Reading an antibody interface on a YcfA protein

Target, the putative RNA-binding protein YcfA (HicA-like family) from Bacillota: MASIKFGDIVKLLKANGFVRVRVSGSHYQYKKAGHKGTVTVPCHGKDIAIGTLLSIEKQSGLSFRQA

Starting antibody Fv: VH: QVQLPESGPRLVKPSETLSLTCSVSGELVSNSRFRWTWIRQHPGKGLEWIGNIDGSGSTDYSPSLKTRLTISIDTSKNQFYLRLNSATAADTAVYYCAREAAFILSGGNRVYWMDVWGQGTTVTVSS VL: DIVMTQSPLSLPVTPGEPASISCRSSQSLLTPNGLDLLDWYLQKPGQSPQLLIYLASIRASGVPDRFSGSGSGTYFTLKISRVEAEDVGVYYCMQGFKSPYTFGQGTKVEIK

In silico complex, binder last:
Amino acid sequence: MASIKFGDIVKLLKANGFVRVRVSGSHYQYKKAGHKGTVTVPCHGKDIAIGTLLSIEKQSGLSFRQA
Amino acid sequence: QVQLPESGPRLVKPSETLSLTCSVSGELVSNSRFRWTWIRQHPGKGLEWIGNIDGSGSTDYSPSLKTRLTISIDTSKNQFYLRLNSATAADTAVYYCAREAAFILSGGNRVYWMDVWGQGTTVTVSS
Amino acid sequence: DIVMTQSPLSLPVTPGEPASISCRSSQSLLTPNGLDLLDWYLQKPGQSPQLLIYLASIRASGVPDRFSGSGSGTYFTLKISRVEAEDVGVYYCMQGFKSPYTFGQGTKVEIK
């Protein structure tokens, strides 16, 4: 498990201009002007699984710390 | 695994130059994602930021040390260096090197934090 | 220079109990992007500092979830939900907002 939580991901996405455009069940979708595609983030209070974090990085084009 | 051992003389005489090396392994000092930083800790006291350098050689120095301070980088040896001229007893401290990791913001601006630290080396400035 | 002020400077704790350390800055550390440039470090006895929390609230890799950071602007808090013996040491906050980057004075946490 990565040490990063849902709320941390949302903070970093918002810092880069992503905004929430849809909520579908436990998944929040984010878009940014000029960015192709959406970023899907699971909504829960636990640390995010490493596979999910890597998927969010691919979708967003951002790099989150995983040291 | 990234490691940042510090090395250099443990004893420096007043008025001489304090010179330290940070040898980086597990990461290239030229990697543009990172900055390379010197911090010191005086006996029984807290931490003081000295300055940093990036892989292109761009530096930022603490104003209190700037007139005596040089930080440099050698990408071929994967090392960066601290030189502090005209040492005094006030320079006695444990010296740390550290890696600064970044998060890239819209527009290319960066925010940093020190995610990896060296083990520290004690330098005493005394006659 | 931005002055960082920690409280308390000494914090004796009993294992299993919560602990809280505050950090106040003389200027806001909040960027226009909504990030607070405030980090927490722990220096265990005889060791170099290690990163605990960055950007006010994000735990560094390998840091247990009993550690949490909160706050914004000029006031920040580090909490340990249940202190363990391995948590002893000196805790420092640091601002990365404006050069020269500055640390708080440190809070020494020790078992009473």
């Amino acid at each position: 498990m990565a040490s990063i939580k849902f709320g941390d991901i949302v903070k970093l996405l918002k810092a880069n201009g992503f905004v929430r455009v849809r909520v579908s069940g436990s998944h929040y979708q984010y878009k940014k002007a000029g960015h192709k595609g959406t970023v899907t983030v699971p909504c829960h209070g636990k640390d995010i699984a490493i596979g999910t974090l890597l998927s969010i990085e691919k979708q967003s084009g951002l790099s989150f710390r995983q040291a | 695994q990234v490691q940042l051992p510090e090395s250099g003389p443990r004893l420096v005489k007043p008025s001489e130059t304090l010179s330290l090396t940070c040898s980086v392994s597990g990461e290239l000092v030229s990697n543009s994602r990172f900055r390379w930083t010197w911090i010191r800790q005086h006996p029984g006291k807290g931490l003081e930021w000295i300055g940093n350098i990036d892989g292109s050689g761009s530096t930022d120095y603490s104003p209190s040390l700037k007139t005596r301070l040089t930080i440099s980088i050698d990408t071929s040896k994967n090392q960066f260096y601290l030189r502090l001229n005209s040492a005094t007893a006030a320079d006695t401290a444990v010296y740390y090197c550290a890696r600064e990791a970044a998060f890239i913001l819209s527009g290319g601006n960066r925010v940093y934090w020190m995610d990896v630290w060296g083990q520290g080396t004690t330098v005493t400035v005394s006659s | 220079d931005i002055v960082m002020t920690q409280s308390p400077l000494s914090l004796p704790v009993t294992p299993g109990e919560p602990a809280s350390i505050s950090c106040r800055s003389s200027q806001s550390l909040l960027t226009p992007n909504g990030l607070d440039l405030l980090d927490w470090y722990l220096q265990k006895p005889g060791q170099s500092p290690q990163l605990l929390i960055y950007l006010a609230s994000i735990r560094a890799s390998g840091v247990p979830d009993r550690f949490s950071g909160s706050g914004s602007g000029t006031y920040f808090t580090l909490k340990i939900s249940r202190v363990e013996a391995e948590d002893v040491g000196v805790y420092y906050c640091m601002q990365g907002f404006k050069s020269p980057y500055t640390f708080g004075q440190g809070t020494k946490v020790e078992i009473k």

The site centres on a helical face of the target bearing Asp8, Lys11, Leu12, Ala15 and Asn16, flanked by loop residues including Ile4, Lys5, Asp47 and Leu62. The heavy-chain CDR-H3 loop meets the Asn16 end, while light-chain CDR-L1 and CDR-L2 cover the rest. Numbering runs sequentially along each chain.

All structures and binding changes here come from computational modelling, and none is measured. Each variant is compared with the parent sequence, the best design up to that point.

1. How does light-chain Tyr54Leu affect this binder compared with the parent sequence? Result: It is predicted to underperform badly, and the swap is dropped. Tyr54, a framework residue, has no lasting contact with the target, yet with leucine there the complex cannot be modelled reliably. The contacts do not explain the loss.

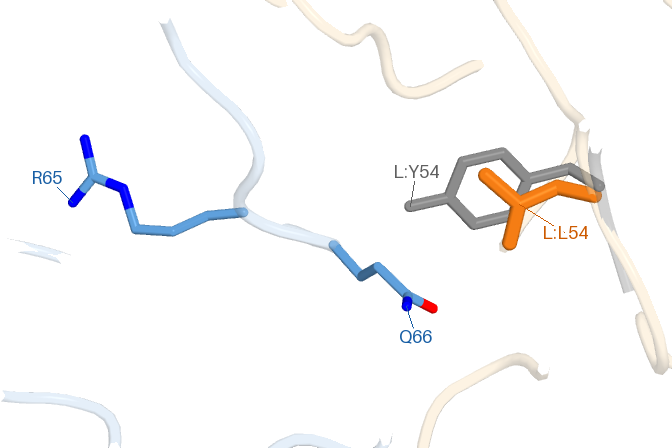
Light-chain Tyr54Leu near target Arg65 and Gln66, with the old side chain in gray, the new one in orange and target residues in blue. In every panel, a dashed line is a polar contact in that particular model; only those that persist from model to model count as bonds in the text.

2. Is this binder improved by heavy-chain Ala101Asn/light-chain Leu55Glu? Result: It appears not; predicted binding worsens sharply, and neither swap is kept. Ala101 in CDR-H3 makes no regular target contact, while Leu55 in CDR-L2 hydrogen-bonds to target Lys11 through its backbone. Glutamate might seem a natural partner for lysine, but the variant finds no dependable pose, and either swap could be responsible.

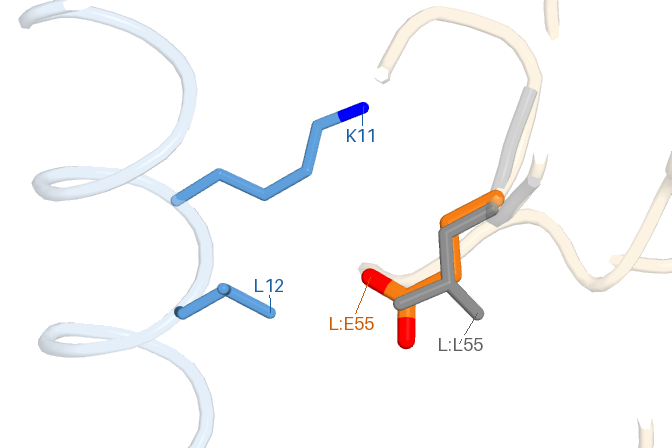
Light-chain Leu55Glu beside target Lys11 and Leu12, with the variant laid onto the parent's pose.

3. Would you expect heavy-chain Phe103Val/Ser106Glu to help this binder engage the target? Result: No, it should hinder engagement severely, and the parent sequence stays. In CDR-H3, Phe103 rests against target Leu12 and Leu62, and Ser106 hydrogen-bonds to Asn16. The variant's placement is uncertain. Valine may be too short to reach the leucines, or glutamate too large and charged for the serine's place.

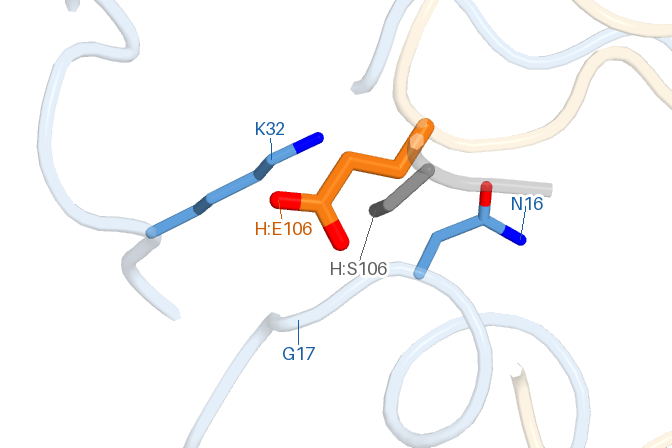
Heavy-chain Ser106Glu near target Asn16, Gly17 and Lys32.

4. True or false: heavy-chain Ser106Ala/light-chain Tyr54Arg weakens binding. Result: False, predicted binding strengthens, and this becomes the parent sequence. Ala106 trades serine's hydrogen bonds with target Asn16 for packing against it and a backbone-to-backbone bond with Ala15. Arg54, long and rich in hydrogen-bond donors, reaches the backbone of target Phe64, which tyrosine did not. Heavy-chain Phe103 also picks up Asn16, while Leu105 loosens from Ala15. The two swaps' contributions cannot be separated.

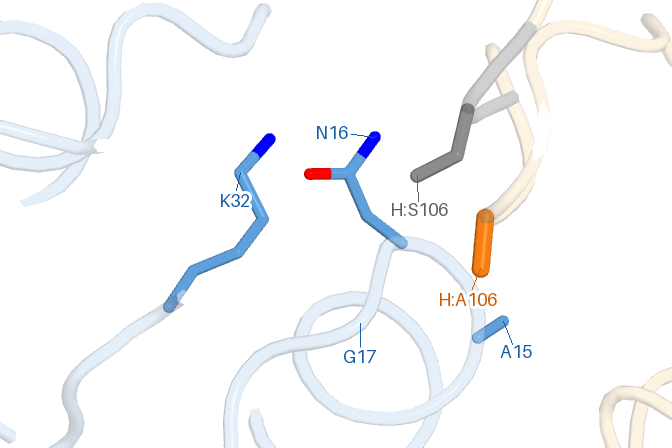
Heavy-chain Ser106Ala with target Ala15, Asn16, Gly17 and Lys32.

5. Does the heavy-chain Asp115Asn/light-chain Ser57Thr variant lose affinity for the target? Result: No, it is predicted to gain affinity, and both swaps are carried forward. Asp115 in CDR-H3 only grazes target Gln66 and Ala67, whereas the uncharged Asn115 hydrogen-bonds to the Gln66 backbone. Ser57 in CDR-L2 by now merely brushes Asp8 and Lys11, whereas Thr57 hydrogen-bonds to Asp8. Threonine's branch may steady its hydroxyl, though either swap could supply the gain.

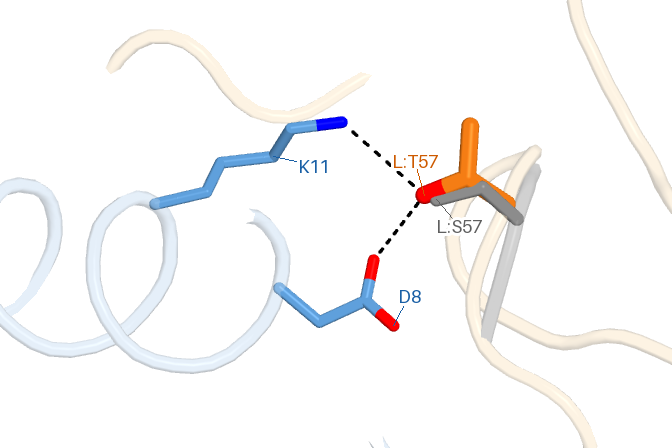
Light-chain Ser57Thr beside target Asp8 and Lys11.

6. How does light-chain Asn33Ile/Arg54His compare with the parent sequence? Result: It probably performs far worse, and is discarded. Asn33 in CDR-L1 lies against target Ala15 and hydrogen-bonds to its backbone, while Arg54 bonds to the Phe64 backbone. No trustworthy complex emerges for the variant. Isoleucine's side chain cannot hydrogen-bond and histidine is shorter than arginine, so both links may be at risk.

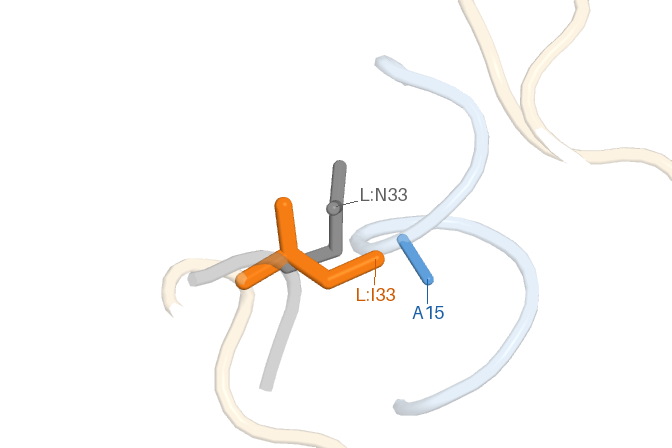
Light-chain Asn33Ile beside target Ala15, with the variant laid onto the parent's pose.

7. Is this binder improved by heavy-chain Ala106Asn/light-chain Gly34Val? Result: It appears not; modelled binding worsens, and the parent sequence stands. Asn106 keeps alanine's contacts with target Ala15 and Asn16 and adds Gly17. Val34 in CDR-L1 skims Lys11 just as glycine does. The contacts leave the decline unexplained, although valine could strain a loop shape that flexible glycine allows.

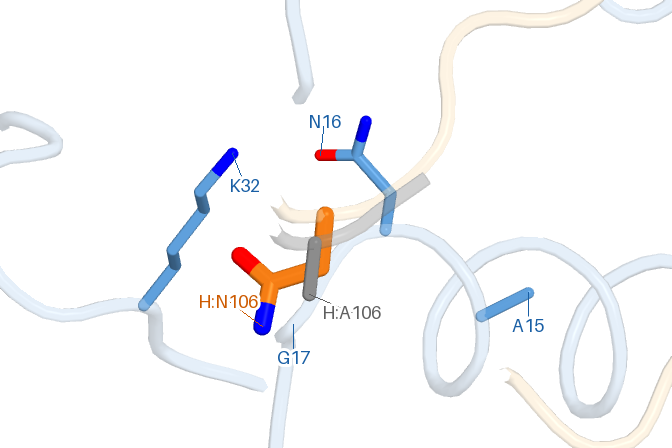
Heavy-chain Ala106Asn with target Ala15, Asn16, Gly17 and Lys32.

8. Would you expect light-chain Leu35Tyr to help this binder engage the target? Result: No, it should greatly hinder engagement, and leucine stays. Leu35 in CDR-L1 nestles against target Lys11, Leu12 and Ala15, in the middle of the helical face. With tyrosine, the binding pose becomes unreliable. A larger, rigid ring with a polar tip probably does not fit this close, nonpolar contact.

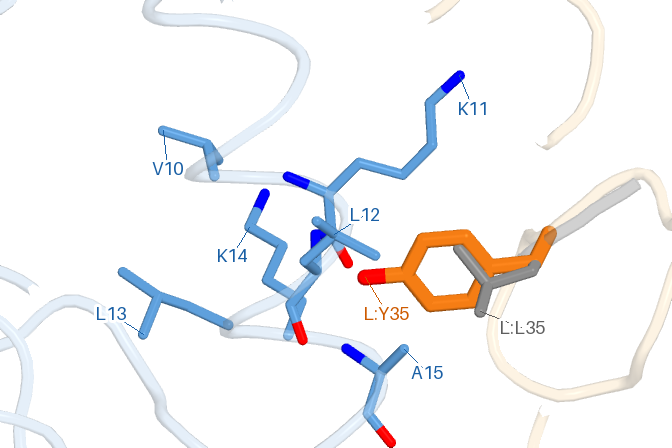
Light-chain Leu35Tyr near target Lys11, Leu12 and Ala15, with the variant laid onto the parent's pose.

9. True or false: heavy-chain Ile104Pro weakens binding. Result: False, the variant is computed to bind more strongly and becomes the parent sequence. Position 104 hydrogen-bonds to target Asn16 through its backbone both before and after, so the isoleucine side chain is not needed for that bond. Neighbouring Phe103 now also reaches target Phe64. Proline restricts backbone rotation and may hold CDR-H3 in a shape that seats this ring better.

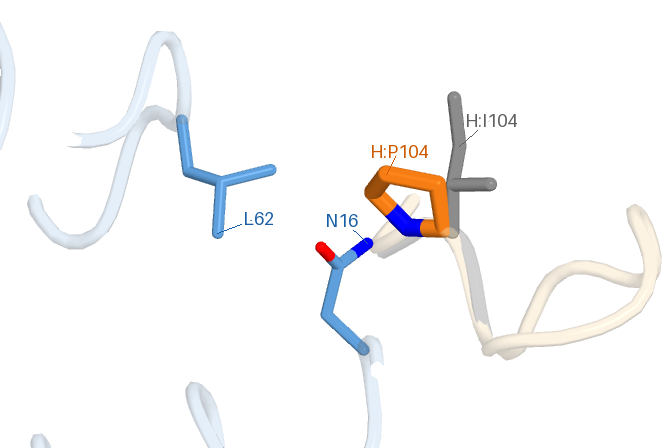
Heavy-chain Ile104Pro near target Asn16 and Leu62.

10. Does the light-chain Arg59His variant lose affinity for the target? Result: No, predicted affinity is roughly preserved, and the parent sequence is retained. Arg59 in CDR-L2 forms a salt bridge with target Asp47 but sits near the positive Lys5. His59 gives up both and only brushes Ser3, so the attraction and repulsion may have nearly cancelled. Heavy-chain Arg99 and Asn115, which both hydrogen-bond to the target Ala67 backbone in the parent, lose those bonds at little apparent cost.

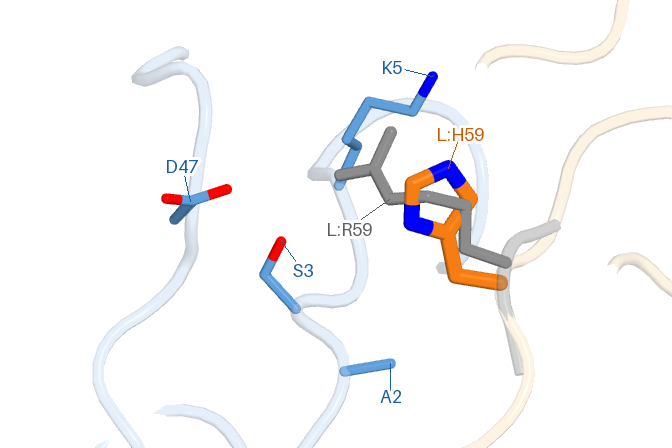
Light-chain Arg59His near target Ser3, Lys5 and Asp47.

11. How does light-chain Leu55Tyr compare with the parent sequence? Result: It probably underperforms by a wide margin, and is not kept. Leu55 now has only glancing contact with target Lys11 and Leu12. Tyr55 presses against Leu12, and light-chain Gly62 gains a backbone hydrogen bond to Ser3, while the heavy-chain bonds to Ala67 disappear. Variant 10 tolerates losing those bonds, so a likelier cause is that the bulky ring shifts how the binder sits.

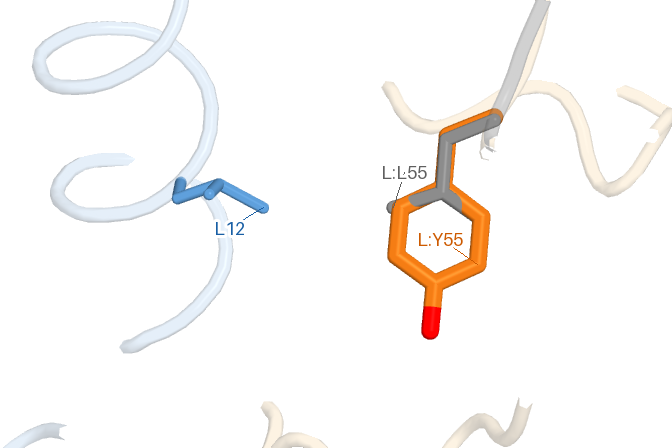
Light-chain Leu55Tyr beside target Leu12.

12. Is this binder improved by light-chain Ser61Leu? Result: It appears not; predicted binding hardly changes, so serine remains. Ser61 in CDR-L2 has no persistent target contact in the parent, and leucine only grazes target Ser3. A hydrophobic side chain presumably finds too little to bury here.

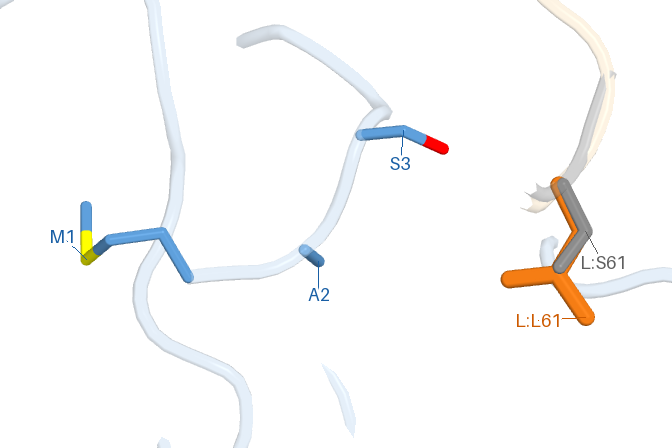
Light-chain Ser61Leu near target Met1, Ala2 and Ser3.

13. Would you expect heavy-chain Phe103Val/light-chain Thr57Trp to help this binder engage the target? Result: No, it should impair engagement heavily, and both swaps are dropped. Phe103 spans target Leu12, Asn16, Leu62 and Phe64, and Thr57 now hydrogen-bonds to Lys11. The variant cannot be placed with confidence. Valine could leave a gap and tryptophan could crowd the helix. Phe103Val also features in variant 3, which raises suspicion without isolating it.

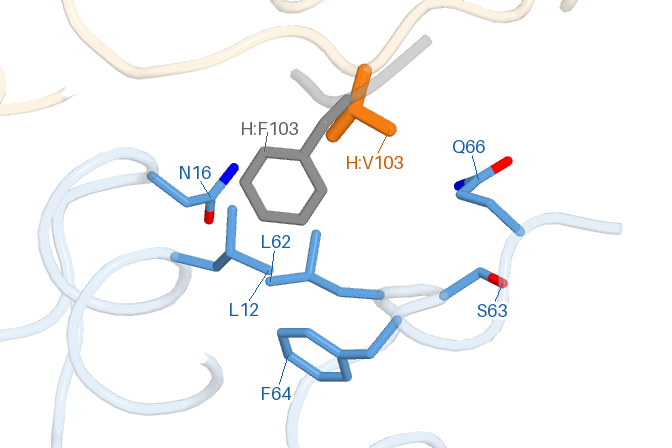
Heavy-chain Phe103Val near target Leu12, Asn16, Leu62 and Phe64, with the variant laid onto the parent's pose.

14. True or false: heavy-chain Leu105Asn weakens binding. Result: True, predicted binding becomes much weaker, and leucine is kept. Leu105 touches target Ala15 and Asn16 only lightly, yet the asparagine variant has no well-defined pose. Such light contacts do not account for the loss; leucine may instead support the shape of CDR-H3.

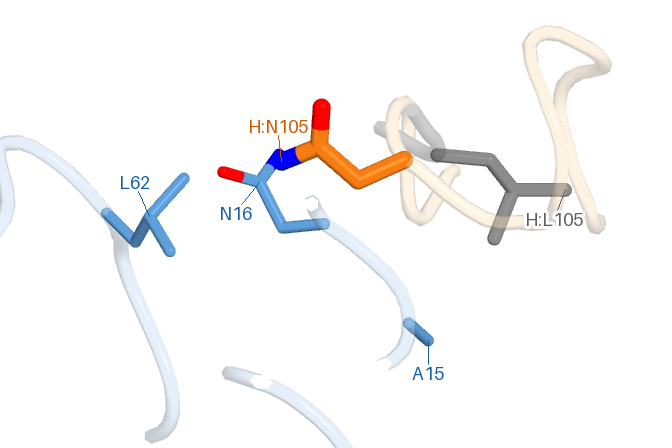
Heavy-chain Leu105Asn near target Ala15, Asn16 and Leu62, with the variant laid onto the parent's pose.

15. Does the heavy-chain Ala102Ile variant lose affinity for the target? Result: Yes, computed affinity falls, and alanine stays. Neither residue makes sustained contact with the target, so the interface offers no direct explanation. A branched side chain next to Phe103 might disturb the CDR-H3 loop.

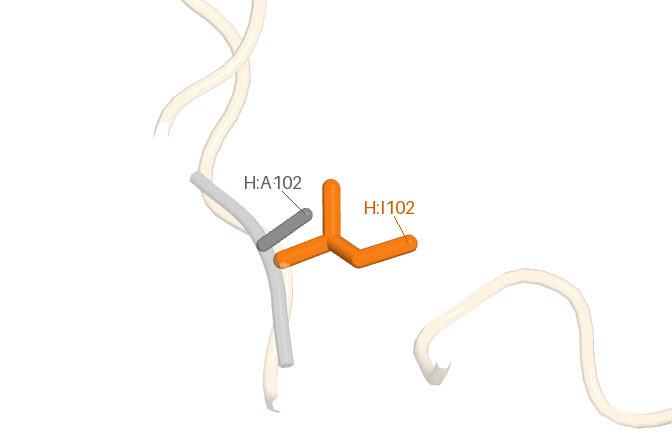
Heavy-chain Ala102Ile, with no target residue close enough to be drawn.

16. How does light-chain Ser61Pro compare with the parent sequence? Result: It probably matches it, and the swap is not adopted. Where serine makes no regular contact, proline skims target Ser3 and Arg65, and light-chain Arg59 settles against Ser3. Together with variant 12, this suggests a tolerant position at the rim.

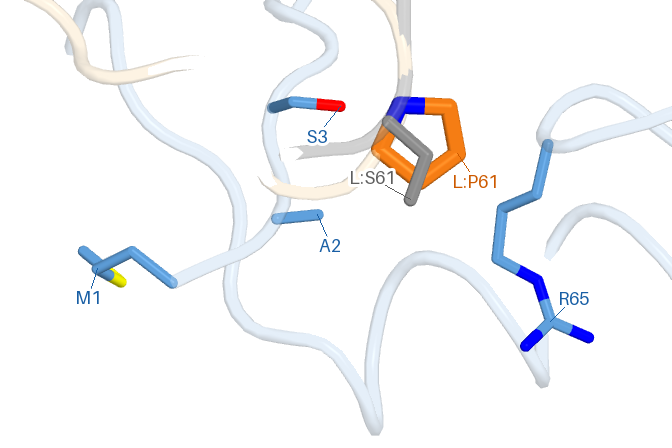
Light-chain Ser61Pro near target Ser3 and Arg65.

17. Is this binder improved by heavy-chain Asn115Ser? Result: It appears not; modelled binding stays about level, and asparagine remains. The shorter serine loses the hydrogen bond to the target Ala67 backbone and makes no steady replacement. That bond therefore seems dispensable. If position 115 helps in variant 5, removing aspartate's charge may be what matters.

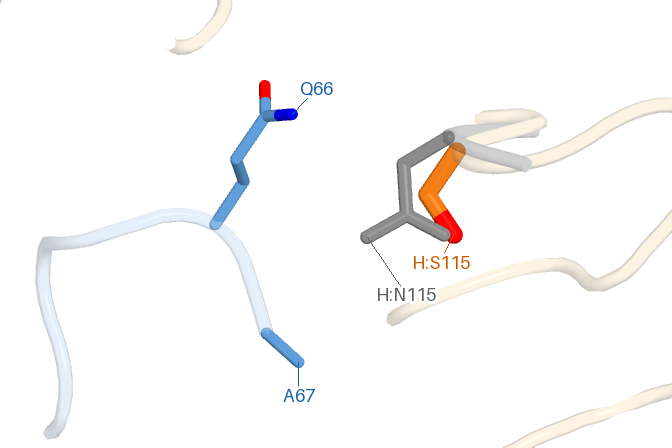
Heavy-chain Asn115Ser near target Gln66 and Ala67.

18. Would you expect light-chain Thr57Trp/Arg59Trp to help this binder engage the target? Result: No, it should hinder engagement markedly, and the parent sequence holds. Thr57 bonds to target Lys11, and Arg59 lies near Lys5 and pairs with Asp47. With two bulky rings facing this charged surface, no convincing pose is found. Thr57Trp also appears in variant 13, but neither swap is tested alone.

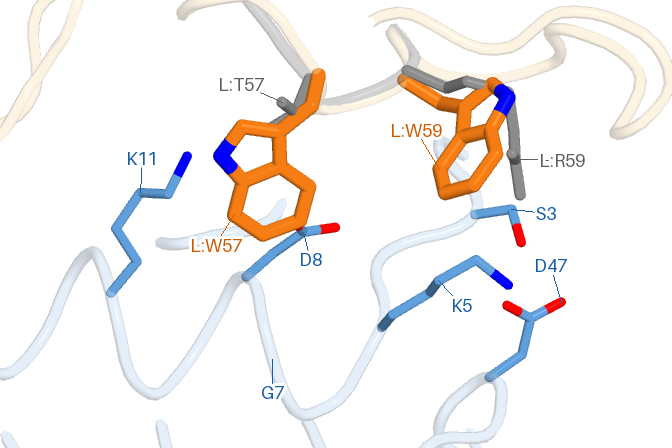
Light-chain Thr57Trp/Arg59Trp near target Lys5, Asp8, Lys11 and Asp47, with the variant laid onto the parent's pose.

The best design overall is variant 9, which has a confidently modelled interface and is predicted to bind far better than the start. It carries heavy-chain Ile104Pro/Ser106Ala/Asp115Asn and light-chain Tyr54Arg/Ser57Thr.

Final sequence: VH: QVQLPESGPRLVKPSETLSLTCSVSGELVSNSRFRWTWIRQHPGKGLEWIGNIDGSGSTDYSPSLKTRLTISIDTSKNQFYLRLNSATAADTAVYYCAREAAFPLAGGNRVYWMNVWGQGTTVTVSS VL: DIVMTQSPLSLPVTPGEPASISCRSSQSLLTPNGLDLLDWYLQKPGQSPQLLIRLATIRASGVPDRFSGSGSGTYFTLKISRVEAEDVGVYYCMQGFKSPYTFGQGTKVEIK

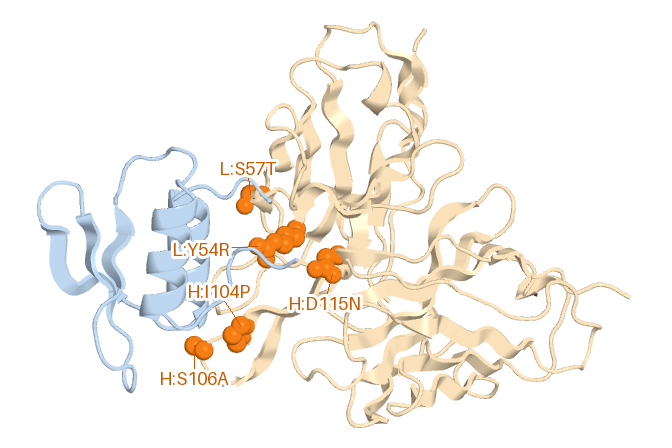
The whole final complex, with the target in pale blue, the binder in pale orange and the side chains that differ from the start as orange spheres.

For this target, the predictions favor a closely fitted nonpolar centre. Heavy-chain Phe103 covers target Leu12, Leu62 and Phe64, light-chain Leu35 fits against Lys11, Leu12 and Ala15, and light-chain Ile58, never varied, meets Ile4, Asp8 and Leu12. At the target's Ala15 and Asn16, they favor backbone hydrogen bonds from a heavy-chain loop with proline at 104, leucine at 105 and small alanines at 102 and 106.

Around this centre, the favored light-chain residues are polar: Asn33 and Arg54 for exposed target backbone, and a compact Thr57 near Asp8 and Lys11. The evidence for these, and for Phe103 and Ala106, comes from paired swaps. Light-chain 59 and 61 tolerate some change, and heavy-chain 115 accepts either asparagine or serine.

The predictions argue against tyrosine at light-chain 35 or 55, leucine at light-chain 54, asparagine at heavy-chain 105 and isoleucine at heavy-chain 102. Less certainly, they also argue against shrinking heavy-chain Phe103 or placing tryptophan at light-chain 57.